# Tuning a minibinder against 3-hydroxyacyl-CoA dehydrogenase

The target sequence, from an unclassified Paraburkholderia 3-hydroxyacyl-CoA dehydrogenase and possibly just one domain of it: MTTRAVNVAVVGTDVIGAGWVTHFLAHGFAVTATDPSQGAASRLRNWIDDSWPVVERRGLADGASRDQLTFTPDVGSAVRNADFIQASGPERLDIKHALIVSIESVARAEAIIASS

The starting minibinder, 63 residues long: MKILHRNKKGEIFPISEKLFLAMFPLIDEKEQKSKIDKSGGELPLSDNVKIKKIDENTFIVIQ

Co-folded model of the target and the binder:
Amino acid sequence: MTTRAVNVAVVGTDVIGAGWVTHFLAHGFAVTATDPSQGAASRLRNWIDDSWPVVERRGLADGASRDQLTFTPDVGSAVRNADFIQASGPERLDIKHALIVSIESVARAEAIIASS
Amino acid sequence: MKILHRNKKGEIFPISEKLFLAMFPLIDEKEQKSKIDKSGGELPLSDNVKIKKIDENTFIVIQ
């Protein structure tokens, strides 16, 4: 029997992606977030901190903590061990397709890869 | 309740109930099941992912 935690990755951390990160953290998941933009980690943490009082008021899952967030600029590191991957953000289809291909080349066969 | 995932290669894996329920933010388990039933047993989750009801207690997430 394997007792490892369910791992969530969020690729792209602008508004939609930040919402997903906040949601999964509030539900007690470990989340690894990635975005290539300079300053993305700080902006993500600020977004989460601004939103957190709302999710606290609704009720946090057992073990939920903002400390379960890991940020990395490396997409491969973010998705390699993920059970669920939310890819958000790129509007250009060529960039989005290349991103999805790179995620698929690294992600576990079991991983759910959702694109929006 | 049994939840499965079929990846793009057609390989099938179990997924946790906790993750499945969290994929529907802002709705509870009863509401989630109701939405799937009202949609004829299929509900899109994203551009490329949908949920399909296989039988009364079995669902599959399809890429």

The site includes a hydrophobic patch formed by target V6, F24, F29 and F84, which the binder's first helix covers with K18, L19, A22 and M23. The target stretch from A109 to S115 offers backbone hydrogen bonds and the side chain of I112 to the binder's strands and loops. Salt bridges join binder K8 to target E104 and binder D47 to target K96.

All structures and binding effects here are computed, not measured. Each candidate is compared with the parent sequence, the best design so far, and its swaps carry forward only if it improves on that parent.

## L19F and N48S

The short version for L19F with N48S: worse predicted binding. In the first helix, F19 meets target V6, F29 and F84 as leucine does, and loop residue S48 keeps the hydrogen bonds to the target backbone at I113 and S115. However, binder V61 loses target I112. The larger ring may shift the fit, though either swap could be responsible.

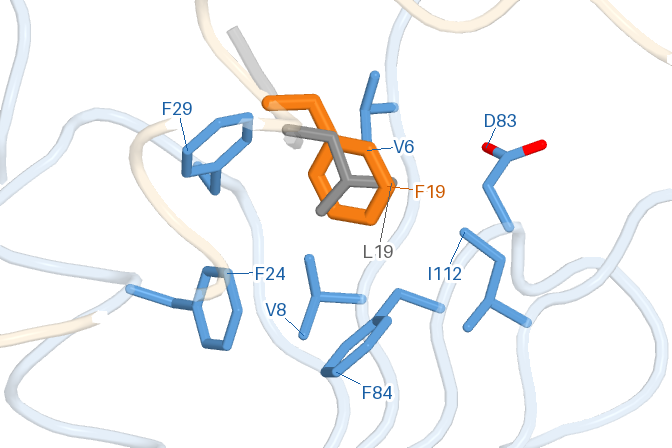
L19F among target V6, F24, F29 and F84, with the old side chain gray, the new one orange and target residues blue. Each close-up shows one of several predicted models, with close polar atoms joined by dashes; the text follows the consensus of the predictions, so the two can differ.

## E11Q

I'd call E11Q neutral for predicted binding. This second-strand position only grazes target A109 as either glutamate or glutamine, so its charge seems to matter little. The parent sequence keeps E11.

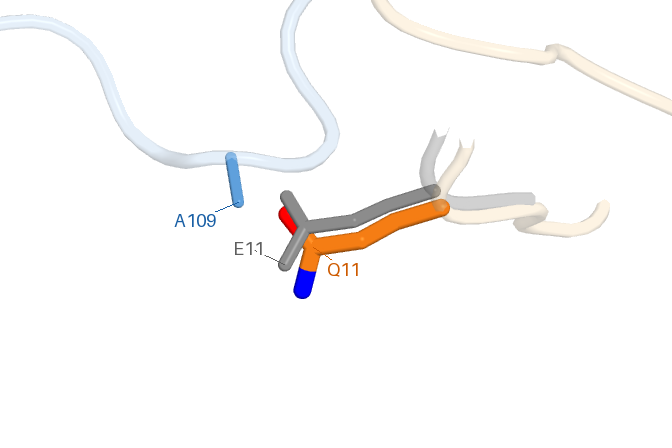
E11Q beside target A109.

## D47N and Q63V

Note that D47N with Q63V weakens predicted affinity. Loop residue D47 has a salt bridge to target K96 and a backbone hydrogen bond with target S115, and the uncharged N47 keeps neither. At the binder's C-terminus, V63 gives up glutamine's hydrogen bond to the backbone of target I113. Losses at either position could explain the decline.

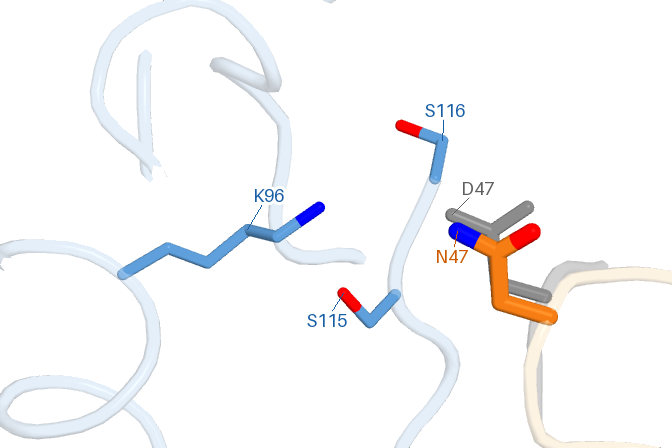
D47N with target K96, S115 and S116.

## K8Q and L19I

For K8Q with L19I, the short version is that binding is predicted to weaken. In its loop, Q8 trades lysine's packing and salt bridge with target E104 for a hydrogen bond. I19 keeps leucine's partners but branches closer to the backbone, which may alter how the helix sits. Binder K18 gains a hydrogen bond to the backbone of target G28, while binder V61 leaves target I112.

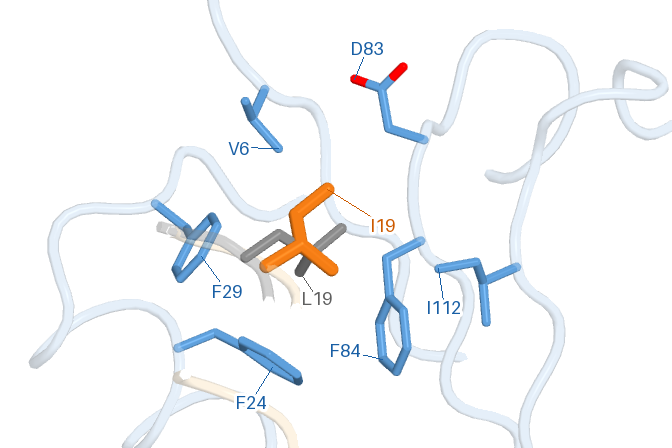
L19I facing target V6, F29 and F84.

## L19K

I'd call L19K a predicted loser for binding. Lysine keeps target V6 but leaves the target's F29 and F84 rings, instead lying against D83 and I112 and hydrogen bonding to the backbone at D83 and E110. Binder A22 loses its hydrogen bond to target H23, and binder V61 loses target I112. New polar bonds apparently cannot repay the lost hydrophobic packing.

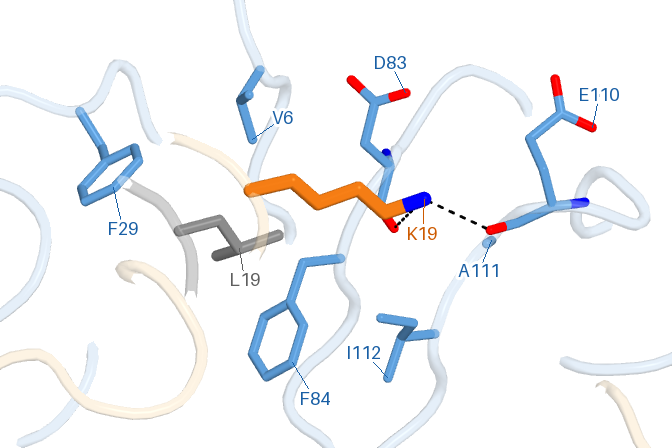
L19K with target V6, F29, D83, F84 and E110.

## H5F and F59Y

Note that H5F with F59Y improves predicted affinity. In the first strand, H5 touches target I112 and hydrogen bonds to the backbone of target E110. F5 drops that bond and lies across target E110, A111 and I112. Position 59, in the fifth strand, has no lasting target contact before or after.

Broader nonpolar packing is a plausible cause, although Y59 may contribute through the fold. The gain comes despite binder D47 losing its salt bridge to target K96 and binder V61 losing target I112. Both swaps enter the parent sequence.

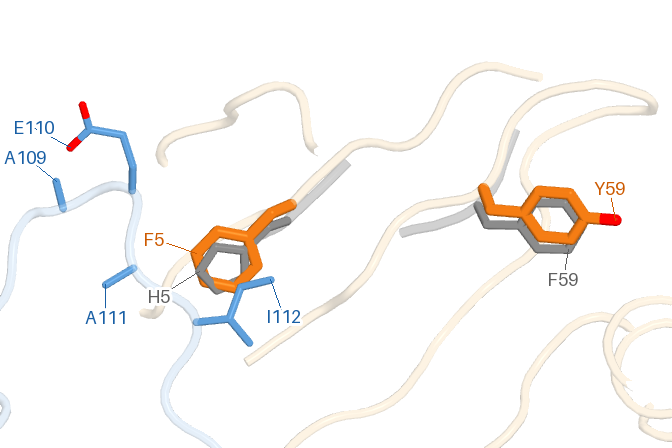
H5F and F59Y, shown with target A109 through I112.

## E56D

In short, E56D is expected to leave binding unchanged. Neither acid holds a target contact from this loop, and the parent sequence keeps E56.

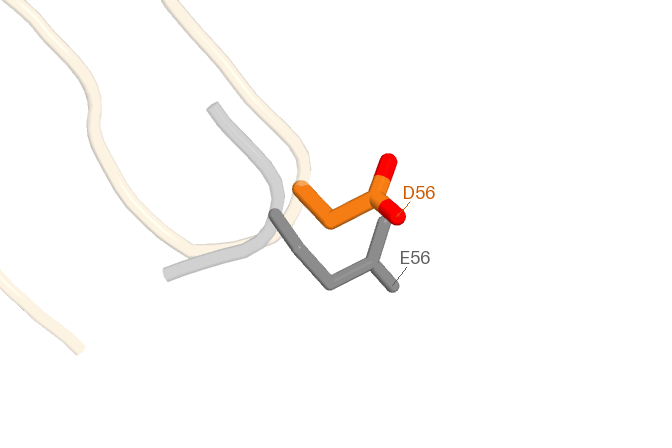
E56D, with no target residue near enough to draw.

## K18R and S46M

I'd call K18R with S46M an expected loser for binding. On the first helix, R18 preserves lysine's contact with target F29 and its hydrogen bond to the backbone of target G28. In the third strand, S46 only brushes the target in this parent, whereas M46 rests against target W20 and A114. These contacts do not explain the decline.

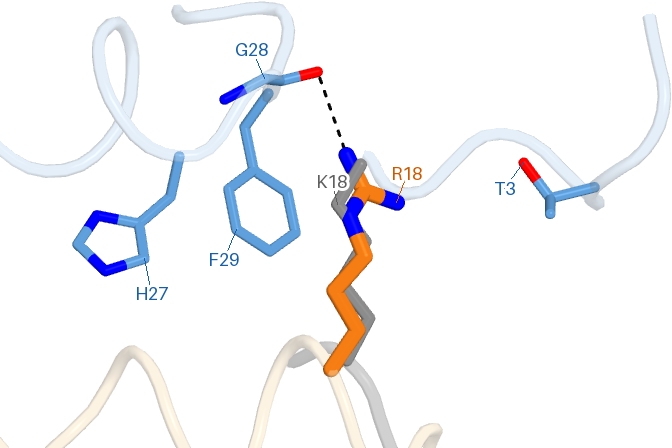
K18R near target H27, G28 and F29.

## L19V

Note that L19V lowers modelled affinity. The shorter valine still reaches target V6 but no longer F29 or F84. Binder K8 gains packing against target E104 and binder D47 recovers its salt bridge to target K96, apparently without making up the loss. Hydrophobicity alone seems insufficient at position 19: reach matters too.

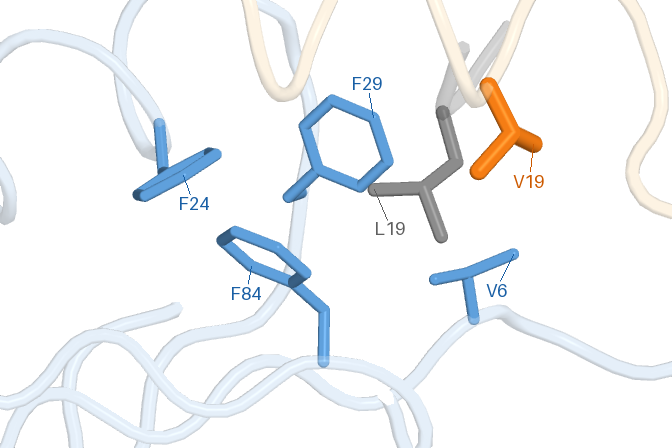
L19V with target V6, F24, F29 and F84.

## F5V and Q63Y

The short version for F5V with Q63Y: much worse predicted binding. In the parent sequence, F5 covers target E110 through I112 and Q63 bonds to the backbone of target I113. The candidate cannot be placed reliably on the target, so its contacts are unknown. Removing the ring, replacing the amide or both may be at fault.

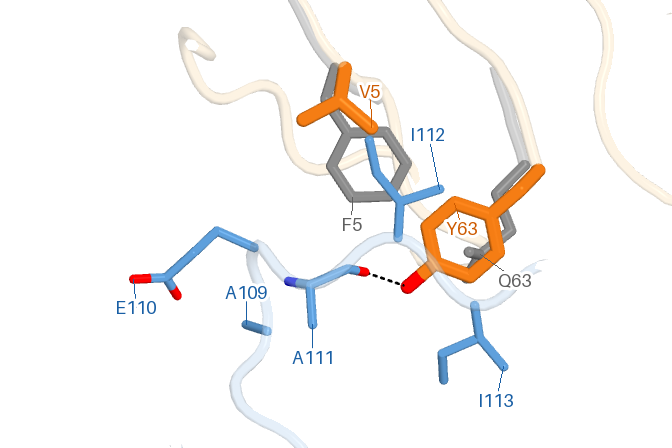
Q63Y and F5V with target A109 through I113.

## F5V and N7Q

I'd call F5V with N7Q a heavy loser for predicted binding. Both swaps alter the first strand, where F5 supplies packing and N7 bonds to the backbone of target A109. Again, no trustworthy bound arrangement emerges. The shared F5V is a reasonable suspect, but neither candidate isolates it.

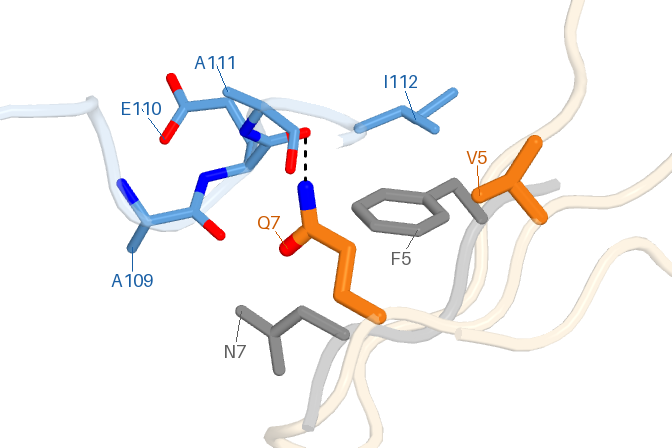
F5V and N7Q with target A109 through I112.

## F13G and K18E

Note that F13G with K18E sharply weakens predicted affinity. Glycine removes a ring that rests on target A109 and E110, and may loosen the binder's second strand. Glutamate replaces a lysine that touches target F29 and bonds to the backbone of target G28. The modelled placement is too uncertain to show new contacts.

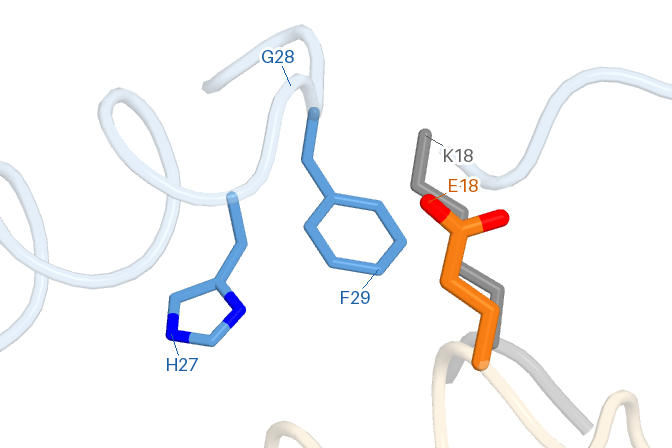
K18E near target H27, G28 and F29.

## I15V and S16N

The short version for I15V with S16N: better predicted binding. In the loop before the first helix, V15 keeps isoleucine's contact with target I112, while N16 settles against target V6, which serine only skims. Binder K8, L19 and V61 gain packing against target E104, D83 and I112, respectively. Together the swaps may seat the binder more snugly, and both join the parent sequence.

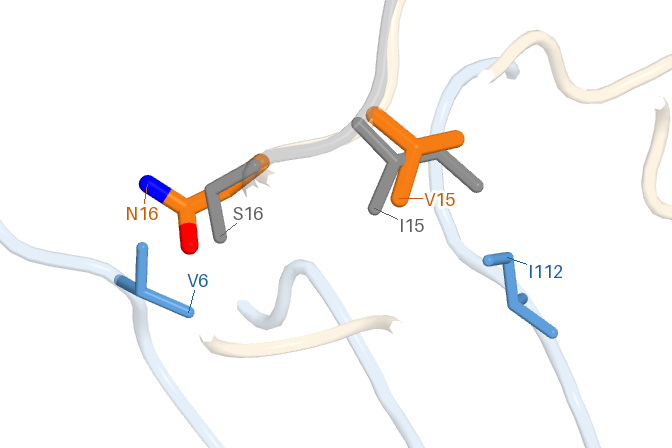
I15V and S16N with target V6 and I112.

## L19F

I'd call L19F on its own a predicted loser. The ring keeps target V6, F29 and F84 and exchanges target D83 for F24. Binder D47 gains contact with target S115, but binder V15 loses target I112 and binder K18 loses target H27 and F29. The extra bulk seems to fit at its neighbours' expense.

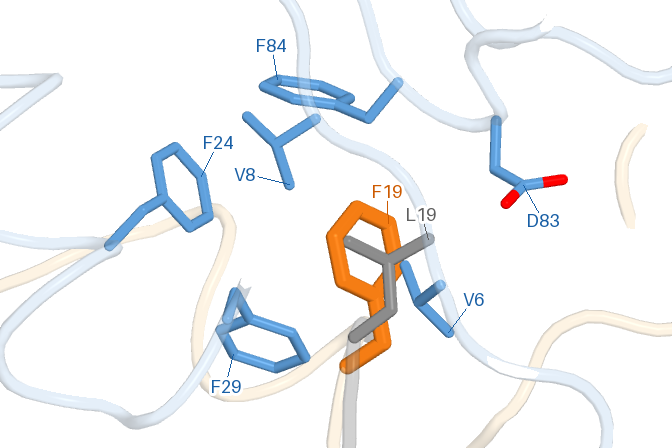
L19F among target V6, F24, F29, D83 and F84.

## F13V and L19R

Note that F13V with L19R greatly reduces computed affinity. Valine removes the ring lying against target A109 and E110, and arginine puts a charge where leucine meets the hydrophobic patch. Either could be costly, but there is no dependable model of the complex to show how.

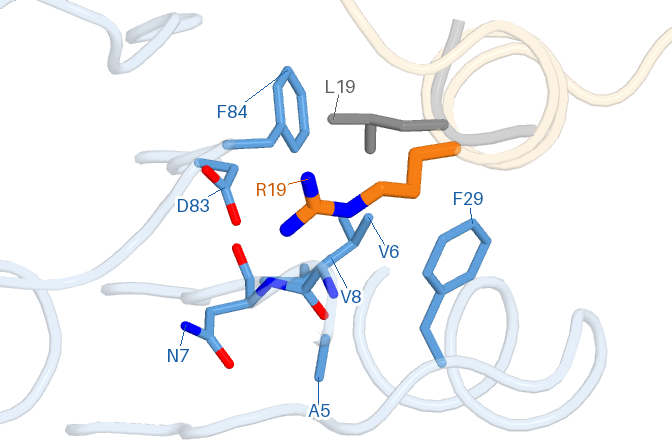
L19R laid onto the earlier design's pose, near target V6, F29, D83 and F84.

## K18E and F20V

In short, K18E with F20V is expected to worsen binding. In this parent, K18 rests on target F29 and hydrogen bonds to the backbone of target H27. Glutamate cannot donate such a bond and hardly reaches F29. Binder position 20, also in the first helix, makes no sustained target contact either way, though valine could make the helix less stable.

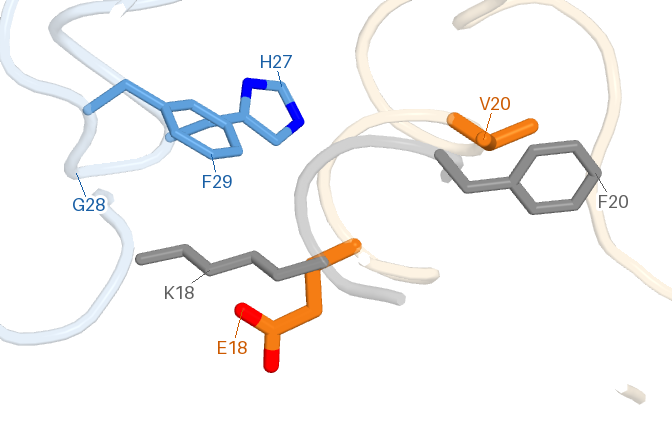
K18E and F20V with target H27, G28 and F29.

## N16D and K38E

I'd call N16D with K38E neutral for modelled binding. D16 touches target V6 as the similarly shaped asparagine does, and position 38 in the second helix stays off the interface. Binder L19 loses target D83 without evident net cost. Neither swap is kept.

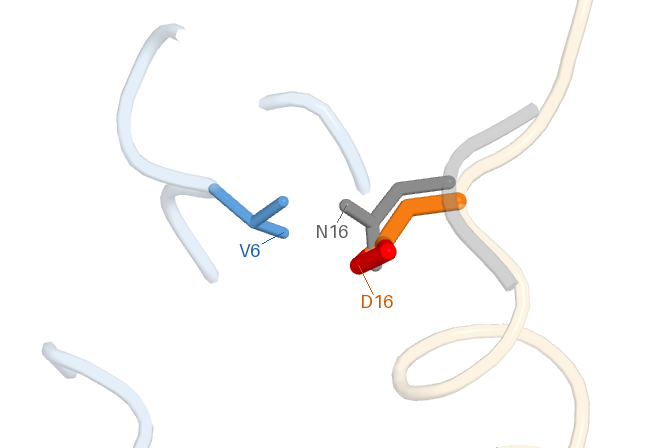
N16D beside target V6.

## Q32L

Note that Q32L raises predicted affinity. Neither side chain has a stable target contact from this spot in the second helix, so the contacts offer no explanation. Leucine might stabilize the binder's own fold. The swap joins the parent sequence.

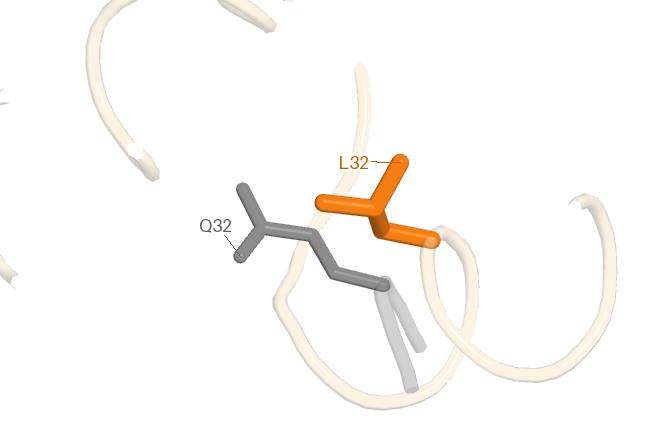
Q32L, with no target residue close enough to show.

## F20V and D47S

The short version for F20V with D47S: far worse predicted binding. S47 keeps the backbone bond with target S115 and adds a further hydrogen bond there, but lacks the salt bridge to target K96 that D47 makes in this parent. Position 20 remains off the interface. Binder P25 loses target W20 and binder V61 loses target I112, while binder V49 gains target I112 and A114. The lost charge, a disturbed helix or both could be responsible, and the parent sequence stands.

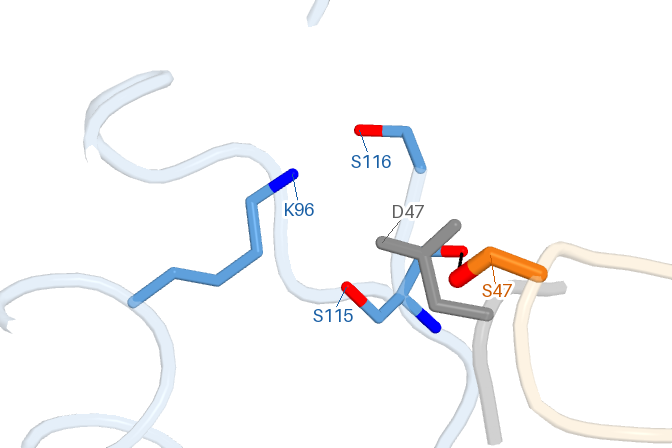
D47S with target K96, S115 and S116.

## The resulting design

The best design carries H5F, I15V, S16N, Q32L and F59Y. It is predicted to bind far better than the start, with a confidently modelled interface.

Its sequence: MKILFRNKKGEIFPVNEKLFLAMFPLIDEKELKSKIDKSGGELPLSDNVKIKKIDENTYIVIQ

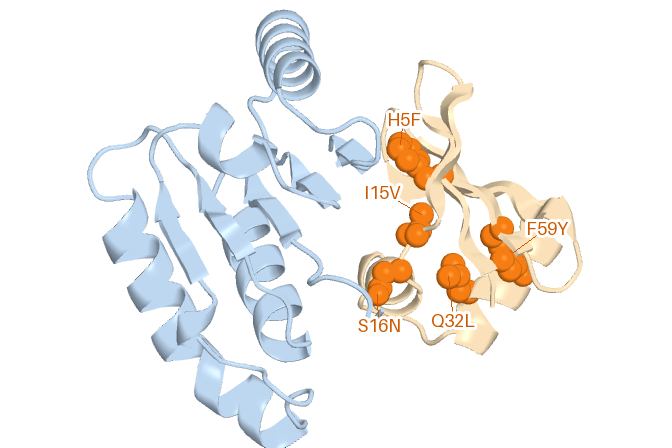
The final complex, with the target pale blue, the binder pale orange and side chains that differ from the start as orange spheres.

## What this target wants from a binder

The predictions favor leucine at binder position 19, against target V6, F29 and F84, with binder A22, M23 and P25 covering the surrounding aromatics. Shorter valine, bulkier phenylalanine and charged lysine each fare worse there alone, as do pairs containing isoleucine or arginine.

Along target A109 to I112, they favor aromatic rings at binder positions 5 and 13. The nearby binder loop does well with a small hydrophobic V15 paired with an asparagine-sized residue at 16. The favored design also keeps binder N7, N48 and Q63 for hydrogen bonds to the target backbone, K8 and D47 opposite target E104 and K96, and lysine at 18. Support for these positions comes from paired swaps, so it is less certain.

The predictions argue against shrinking those rings, removing those complementary charges or making position 18 acidic. Away from the interface, they favor binder L32 and disfavor both pairs containing F20V, which suggests that the fold presenting the contacts also deserves attention.